Reshaping an antibody against macrophage migration inhibitory factor

The starting design was an antibody Fv set against macrophage migration inhibitory factor from a spiny-rayed fish (Acanthomorpha). All structures and binding effects described here came from computer prediction, and none was measured at the bench. Residues are numbered sequentially along each chain, without an antibody numbering scheme.

Target sequence: MPMFTVNTNVAKDAVPAAFLSEATSELAKALRKPAQYVAVQVNPDRMMVFGGKDDPCALCHLGSIGSISGSQEKYTKLLSGLLEKHLGISPDRVYISFEDMAAANVGWNNSTFG

Starting design: VH: QVQLLESGAVLARPGTSVKISCKASGFTITDYVFHWVKQRPGQGLEWIGGNNFYIDDVMYDPKFQGRVTITADTSTSTVFMELSSLRSEDTAVYYCARDEDVPIEYWGQGTLVTVSS VL: DIQMTQSPSSLSASVGDRVTITCKASQDIIPFLSWYQQKPEKAPKSLIYYSNKLEDGVPSRFSGSGSGTDYTLTISSLQPEDFATYYCLQQFGKIETFGGGTKVEIK

Structure prediction before any mutation:
């Protein structure tokens, strides 16, 4: 049930076709969740600055039912690496917020995971 | 062909340490999660800890926290578990095992550790 | 930590009997539950994952059910090769937990 959202000023045309599928595979391995439960969203062409500059940057969120606590630094390294590799975004121009979700607070398939 | 081959039986004294090896073949160990599982004679399975080597993320059951270390040598495709401050209740068979997802699919043959005074 | 309570701890049955083994989790594990079979002096063998999915090569007399906290392994018609000890495992948490085991013995 991992949910990864990227908001970036990188242009849509500069987002590789394989980014979403590679991010899905990488997150599935890292969080030990089946790839079929991983959702990835990229929002390109955003009006953004980081440190007052409009060079490439991103604001990200990673939520999951479990698997977050104790591993946030590991996920930061993984995800920053993906953003640099695919989007050309320097790691020092990325913020990633993390959320360890309760199962009852995640809805799916006309129910919750709780 | 996936195989996990553990090191041989160990006879150890209380208060010492043991380091068990698990040699992997047929796959790249950094793509998987490895587990170590304890089984005392006539008893059930007990999860000791695991390492998601893909992101180098290590977790231990609190019962073993501070006494166990799981490591790897990728050049030899070998995973290790070191257990320190051995006690008589550490006499058990120790399994290494692998998964990528669920379930734990591949198991070593087990390593008998005997702790005796 | 997530506790797993497996019952019964042992049972006696005859060839052809229907056998039911249960595991109860201390919290919802969102069918991240697997079942293992272990014969004496052998490593465990995976039977079922995600509560109800059979591993390749596992006979169809084995089935699993349950979600949330309550899970069941069923052997519809016990065969001589099914006398073994069975374990559940939760892999929802980062710290994984086996049930206490159920020894299935010939009556």
């Amino acid at each position: 049930m991992p949910m990864f959202t990227v908001n970036t000023n990188v242009a849509k045309d500069a987002v590789p076709a394989a980014f979403l599928s590679e991010a899905t595979s990488e997150l599935a391995k890292a969080l030990r969740k089946p790839a079929q439960y991983v959702a990835v969203q990229v929002n390109p062409d955003r009006m953004m600055v980081f440190g007052g500059k409009d060079d490439p940057c991103a604001l990200c969120h990673l939520g999951s039912i479990g698997s977050i606590s104790g591993s946030q630094e590991k996920y930061t390294k993984l995800l920053s690496g993906l953003l640099e590799k695919h989007l050309g975004i320097s790691p020092d121009r990325v913020y990633i917020s993390f959320e360890d979700m309760a199962a009852a607070n995640v809805g799916w398939n006309n129910s919750t995971f709780g | 062909q996936v195989q996990l081959l553990e090191s041989g039986a160990v006879l150890a004294r209380p208060g010492t340490s043991v380091k068990i090896s698990c040699k992997a073949s047929g796959f790249t160990i950094t793509d998987y999660v490895f587990h170590w599982v304890k089984q005392r004679p006539g008893q059930g399975l007990e999860w000791i800890g695991g390492n998601n080597f893909y992101i180098d993320d290590v977790m231990y059951d609190p019962k073993f926290q501070g006494r166990v270390t799981i490591t790897a040598d990728t050049s030899t495709s070998t995973v290790f578990m070191e257990l320190s401050s051995l006690r008589s209740e550490d006499t058990a068979v120790y399994y290494c095992a692998r998964d990528e997802d669920v379930p734990i699919e591949y198991w070593g043959q087990g390593t008998l550790v005997t702790v005796s005074s | 930590d997530i506790q797993m309570t497996q019952s019964p701890s042992s049972l006696s049955a005859s060839v052809g009997d229907r056998v039911t083994i249960t595991c109860k989790a201390s919290q919802d594990i969102i069918p991240f539950l697997s079942w293992y079979q272990q014969k004496p002096e052998k490593a465990p063998k995976s039977l079922i994952y995600y509560s109800n999915k059979l591993e390749d090569g596992v006979p169809s007399r084995f089935s699993g059910s349950g979600s949330g906290t309550d899970y069941t392994l069923t052997i519809s018609s016990l065969q001589p090769e099914d006398f073994a000890t069975y374990y559940c495992l939760q892999q929802f948490g980062k710290i994984e937990t086996f049930g206490g085991g159920t020894k299935v013995e010939i009556k």

The Fv straddled the target's Arg32–Pro34 loop. Heavy-chain Asp99 and light-chain Glu96 formed salt bridges with target Arg32. On one side, heavy-chain CDR-H2 lay against the helices bearing target Glu26, Lys29, Ala30, Lys74 and Tyr75. On the other, light-chain loops covered target Met1, Pro34, Ile65 and Phe113. This design was the first reference, and each round added swaps to whichever design was then best.

Round 1 combined heavy-chain Val33→His/Tyr54→Phe/Ile55→Phe, and the modelled interaction got much weaker. The original residues had touched target Arg32 and the neighboring helices. The variant could not be placed reliably, so its contacts offered no explanation.

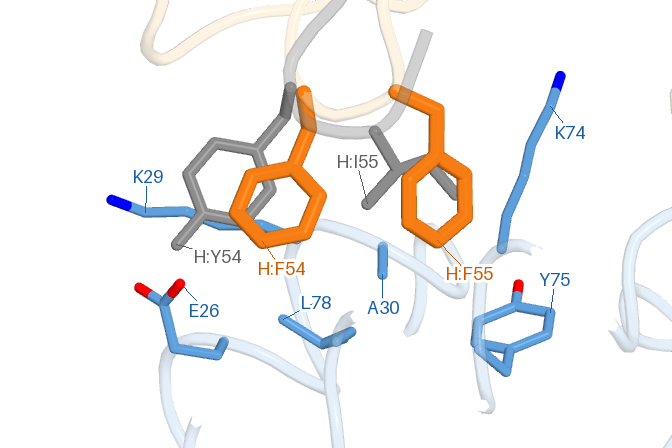
Heavy-chain Tyr54→Phe/Ile55→Phe near target Glu26, Lys29, Ala30 and Lys74, with old side chains gray, new ones orange and target residues blue. Only one of the repeated predictions is pictured each time, with dashes for its possible hydrogen bonds; the description keeps to bonds found in a majority of the models.

Round 2 tried heavy-chain Asn52→Phe with light-chain Asp28→Glu/Phe32→Leu, and predicted binding was reduced. Again the docking was uncertain. A phenylalanine side chain cannot make the hydrogen bonds that heavy-chain Asn52 had made to the backbone of target Lys29 and Ala30, but no swap could be singled out.

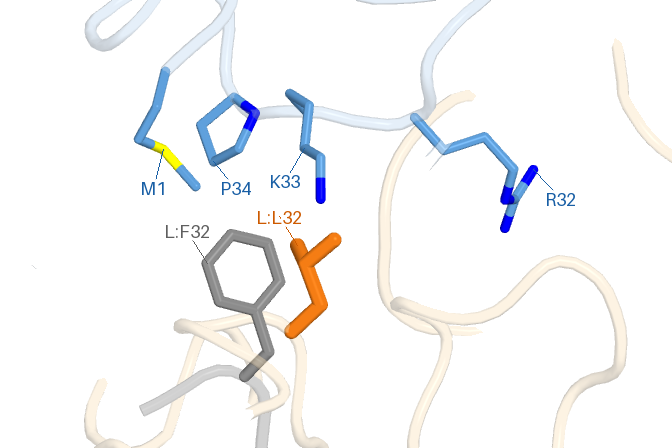
Light-chain Phe32→Leu beside target Met1, Arg32, Lys33 and Pro34.

In round 3, light-chain Glu96→Asp left predicted binding essentially unchanged. The shorter acid in CDR-L3 still paired with target Arg32, suggesting that either length would serve. Glutamate stayed.

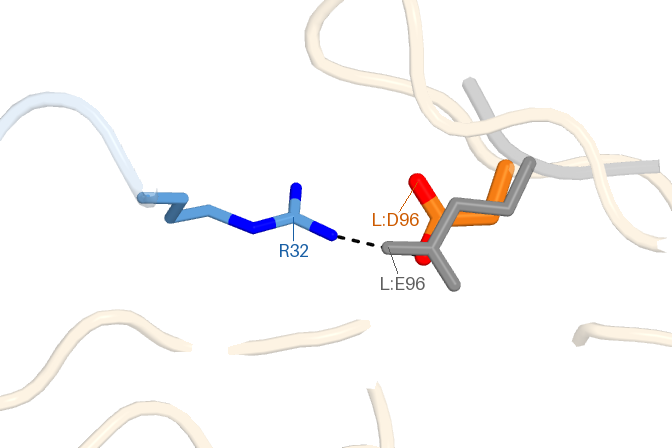
Light-chain Glu96→Asp with target Arg32.

Round 4 made heavy-chain Val33→Gly, with little effect on the modelled interaction. The CDR-H1 valine had rested against target Arg32, whereas glycine only grazed it. That packing apparently mattered little, or was offset by new contacts with target Ile65 and Tyr75. Valine was retained.

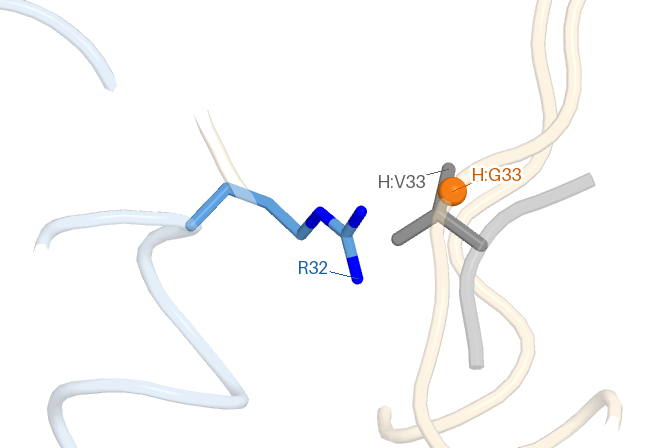
Heavy-chain Val33→Gly with target Arg32.

Light-chain Phe32→Leu, on its own in round 5, gave a better predicted binder. The CDR-L1 phenylalanine had touched target Met1, Lys33 and Pro34. Leucine kept only the proline, while light-chain Ile30 gained contact with target Tyr37. A smaller hydrophobic side chain may have let the loop settle more comfortably. This became the reference.

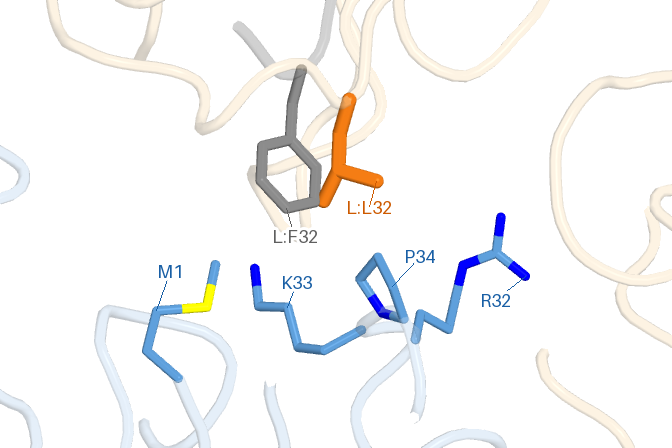
Light-chain Phe32→Leu with target Met1, Lys33 and Pro34.

Round 6 followed with light-chain Leu32→Trp, which was computed to be unfavorable. Tryptophan reached target Met1 and Lys33 as phenylalanine had, but neighboring light-chain residues lost their hold on target Met1, Tyr37 and Phe113. A large ring here seemed to gain contacts at its neighbors' expense.

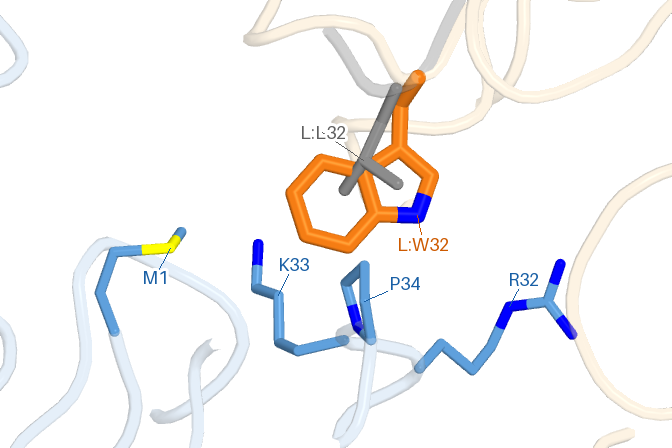
Light-chain Leu32→Trp with target Met1, Lys33 and Pro34.

With light-chain Phe92→Glu in round 7, the modelled interaction got weaker. The backbone hydrogen bond to target Lys33 survived, but the CDR-L3 side chain no longer lay against target Met1, Lys33 and Ile65. A charged group was probably a poor cover for this largely nonpolar patch.

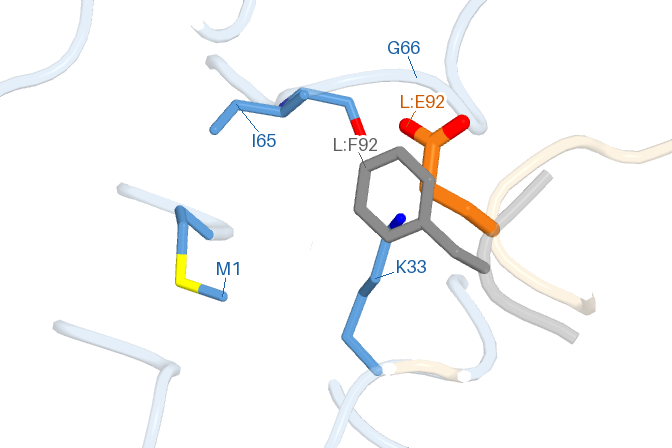
Light-chain Phe92→Glu near target Met1, Lys33 and Ile65.

Round 8 tested heavy-chain Tyr54→Gln, a swap expected to hurt binding. Like tyrosine, glutamine hydrogen-bonded to target Glu26, and it added bonds to the backbone of target Glu26 and Ala30. It gave up the ring's packing against Glu26, however. Broad contact with this helix may be worth more than extra hydrogen bonds, which must compete with water.

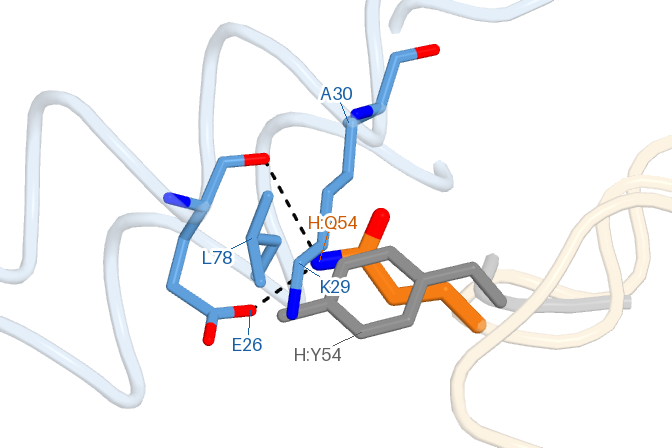
Heavy-chain Tyr54→Gln with target Glu26, Lys29, Ala30 and Leu78.

Round 9 joined heavy-chain Val33→Glu to light-chain Asp28→Trp/Tyr50→Trp and produced a poorer predicted binder. The new glutamate formed a salt bridge with target Arg32, but heavy-chain Asp99 lost its own, so the acids may have competed. The tryptophans kept the old contacts with target Phe113 and Pro34, adding only Gly114. The individual effects could not be separated.

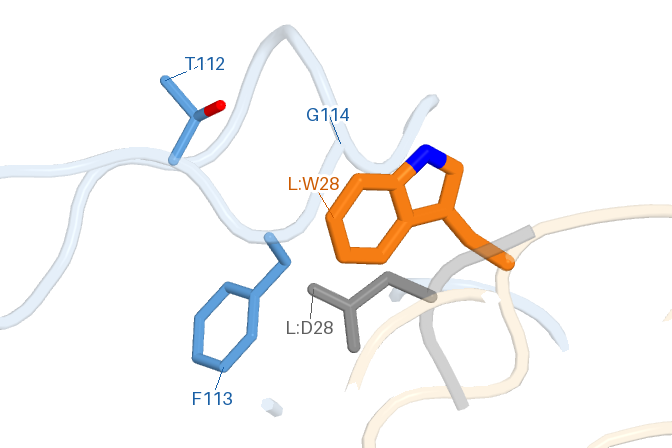
Light-chain Asp28→Trp beside target Thr112, Phe113 and Gly114.

In round 10, heavy-chain Ile55→Thr/Asp56→Glu with light-chain Glu96→Gly sharply reduced predicted binding. No trustworthy binding arrangement emerged. Glycine could not replace the salt bridge to target Arg32, and threonine offered less nonpolar surface to target Ala30, Lys74 and Tyr75, but both explanations remained guesses.

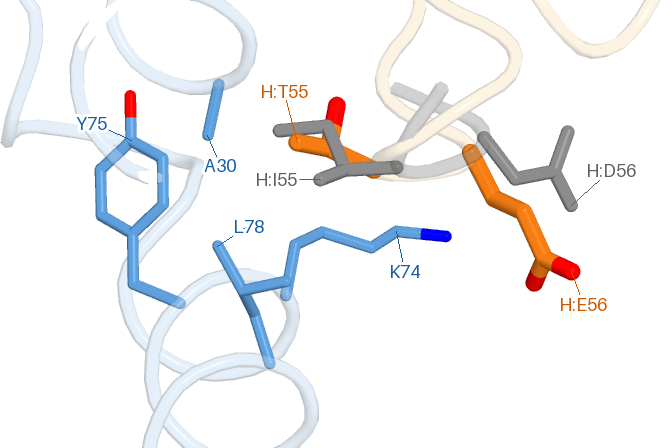
Heavy-chain Ile55→Thr/Asp56→Glu near target Ala30, Lys74 and Tyr75, with the variant laid onto the earlier design's pose.

Round 11 brought together heavy-chain Tyr54→Phe and light-chain Ile30→Phe/Phe92→Met, and the modelled interaction got stronger. Heavy-chain Phe54 lost the hydrogen bond to target Glu26 but spread across Glu26, Lys29, Ala30 and Leu78. Light-chain Phe30 kept target Phe113 while releasing Met1 and Tyr37, and light-chain Pro31 picked up Tyr37. Light-chain Met92 still covered target Met1 and Ile65. Better nonpolar fit was a plausible cause, though the credit belonged to the set. All three swaps entered the reference.

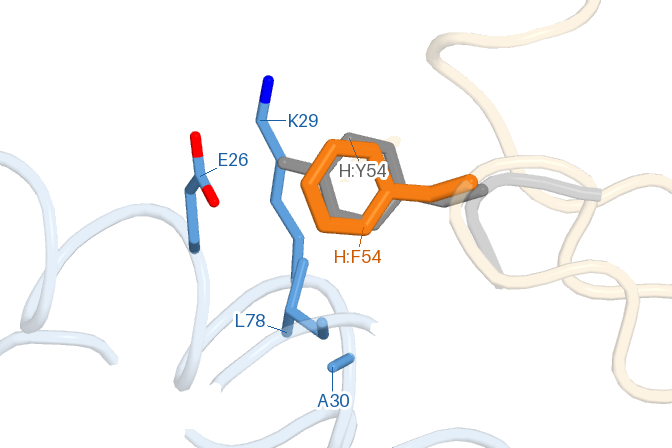
Heavy-chain Tyr54→Phe with target Glu26, Lys29, Ala30 and Leu78.

Round 12 paired heavy-chain Asp57→Glu with light-chain Tyr50→Leu/Met92→Phe, a combination computed to be unfavorable. The glutamate preserved contacts with target Ser71 and Lys74, and the leucine stayed on target Pro34. The phenylalanine traded packing on target Met1 for Lys33, and CDR-H2 loosened at target Ala30 and Tyr75. Any of the swaps might have contributed.

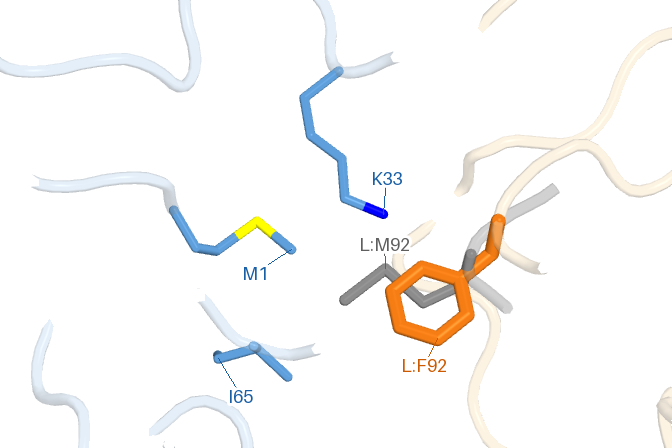
Light-chain Met92→Phe with target Met1, Lys33 and Ile65.

Heavy-chain Asp99→Glu came in round 13, and predicted binding improved. Both acids bridged from CDR-H3 to target Arg32, but the longer one may have allowed better seating around it. Heavy-chain Met59 now touched target Arg32, heavy-chain Asp101 met target Pro34, and heavy-chain Asp57 formed a salt bridge with target Lys74, although some contacts slipped elsewhere. The swap was carried forward.

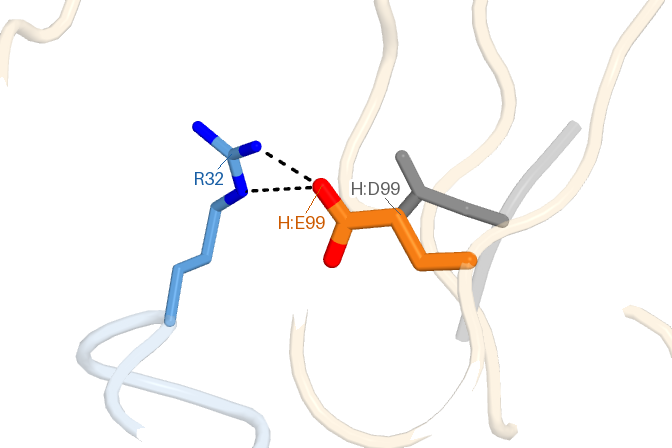
Heavy-chain Asp99→Glu with target Arg32.

Round 14 combined heavy-chain Phe54→Gln/Ile55→Leu with light-chain Phe30→Ser and yielded a far poorer predicted binder. Glutamine made hydrogen bonds but lost the packing on target Glu26 and Leu78. Serine scarcely reached the target where phenylalanine had covered Trp108 and Phe113. Leucine added contact with target Lys74 and Tyr75. Losing both rings probably outweighed that gain, in keeping with round 8.

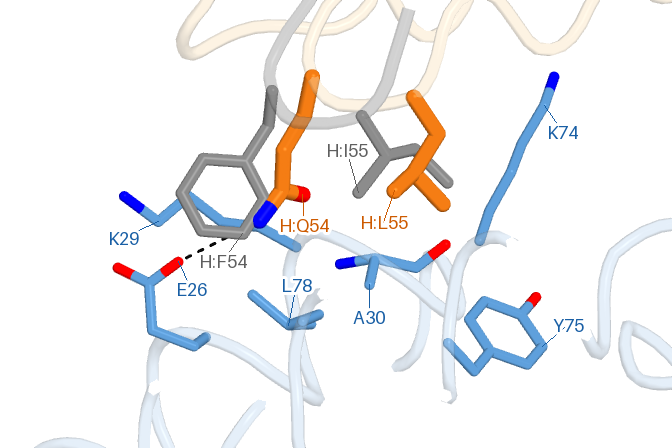
Heavy-chain Phe54→Gln/Ile55→Leu near target Glu26, Ala30, Lys74, Tyr75 and Leu78.

In round 15, light-chain Leu32→Arg made the modelled interaction much weaker. Leucine's contact with target Pro34 gave way to a hydrogen bond with the backbone of target Arg32, placing a positive charge close to both Arg32 and Lys33. Repulsion was the likely problem, and the heavy-chain contacts gained in round 13 disappeared too.

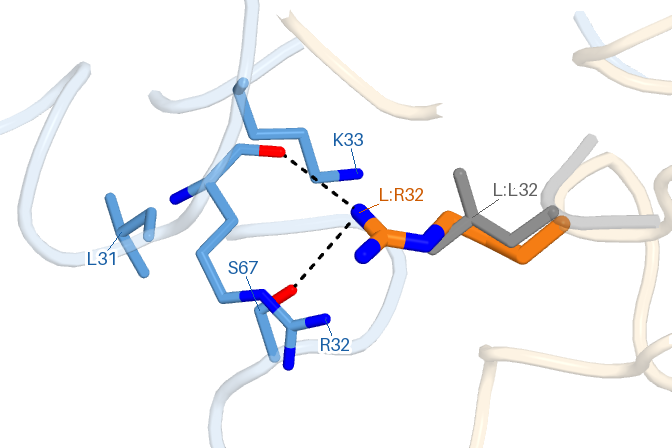
Light-chain Leu32→Arg near target Arg32 and Lys33, with the old binder laid onto the new pose.

Round 16 introduced light-chain Pro31→Tyr, which was expected to hurt binding. Proline had nestled against target Met1 and Tyr37, whereas tyrosine only brushed Tyr37. Its neighbors took over those contacts, but the heavy chain lost others with target Ala30, Pro34 and Lys74. The compact, rigid proline may have helped hold CDR-L1 in shape.

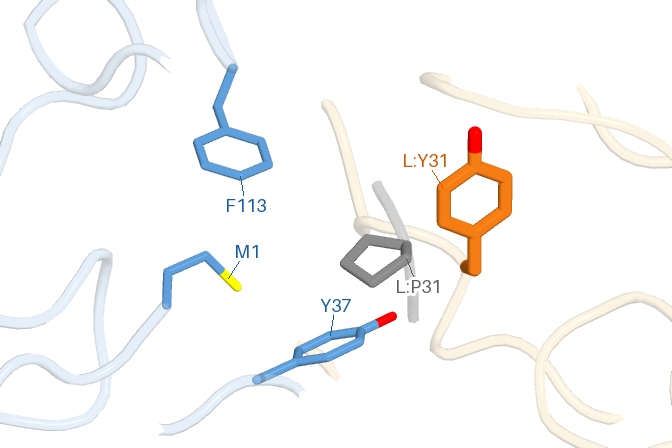
Light-chain Pro31→Tyr near target Met1, Tyr37 and Phe113.

For light-chain Met92→Trp in round 17, predicted binding fell steeply. Tryptophan kept target Met1 and reached Phe113 but left Ile65. Across the interface, heavy-chain Asp57 lost its bonds to target Ser71 and Lys74, suggesting that the bulky ring disturbed the seating of the whole Fv.

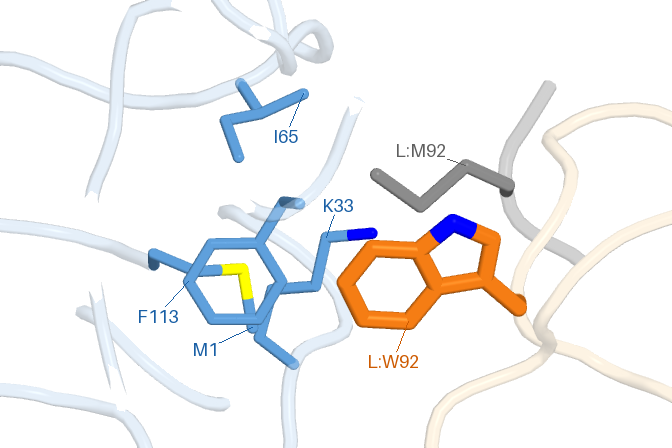
Light-chain Met92→Trp with target Met1, Ile65 and Phe113.

Round 18 tested light-chain Met92→Phe alone, and it was computed to be unfavorable. Phenylalanine held target Ile65 but lost Met1. Flexible methionine appeared to span the two better than either ring, which suggested that this swap had played a part in rounds 11 and 12.

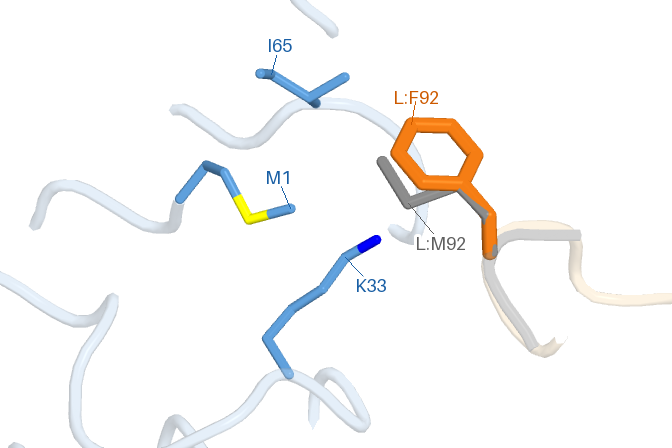
Light-chain Met92→Phe near target Met1, Lys33 and Ile65.

The best design overall was the round 13 reference, carrying heavy-chain Tyr54→Phe/Asp99→Glu and light-chain Ile30→Phe/Phe32→Leu/Phe92→Met. It was a far better predicted binder than the start, with a confidently modelled interface.

Final design: VH: QVQLLESGAVLARPGTSVKISCKASGFTITDYVFHWVKQRPGQGLEWIGGNNFFIDDVMYDPKFQGRVTITADTSTSTVFMELSSLRSEDTAVYYCAREEDVPIEYWGQGTLVTVSS VL: DIQMTQSPSSLSASVGDRVTITCKASQDIFPLLSWYQQKPEKAPKSLIYYSNKLEDGVPSRFSGSGSGTDYTLTISSLQPEDFATYYCLQQMGKIETFGGGTKVEIK

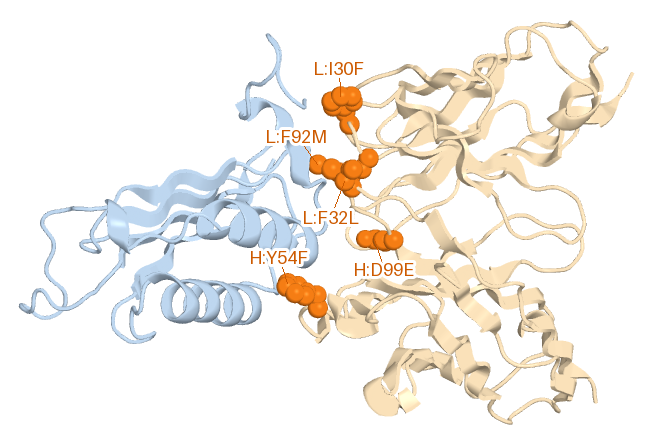
The whole final complex, with the target pale blue, the binder pale orange and side chains that differ from the start as orange spheres.

Taken together, the predictions favored acids around target Arg32, with glutamate at heavy-chain 99 and either acid at light-chain 96. They favored a small hydrophobic residue at light-chain 32 against target Pro34, methionine at light-chain 92 across target Met1 and Ile65, and proline at light-chain 31. At the flanks, the preferred design had aromatic rings at heavy-chain 54, on the target's Glu26–Ala30 helix, and at light-chain 30, by target Trp108 and Phe113, though neither phenylalanine was tested alone. It also kept heavy-chain Asn52, Asp56 and Asp57 as polar anchors to the target's helix backbone, Ser71 and Lys74.

The predictions argued against positive charge beside target Arg32 and Lys33, large rings at light-chain 31, 32 or 92, an acid at light-chain 92, and trading the ring at heavy-chain 54 for extra hydrogen bonds.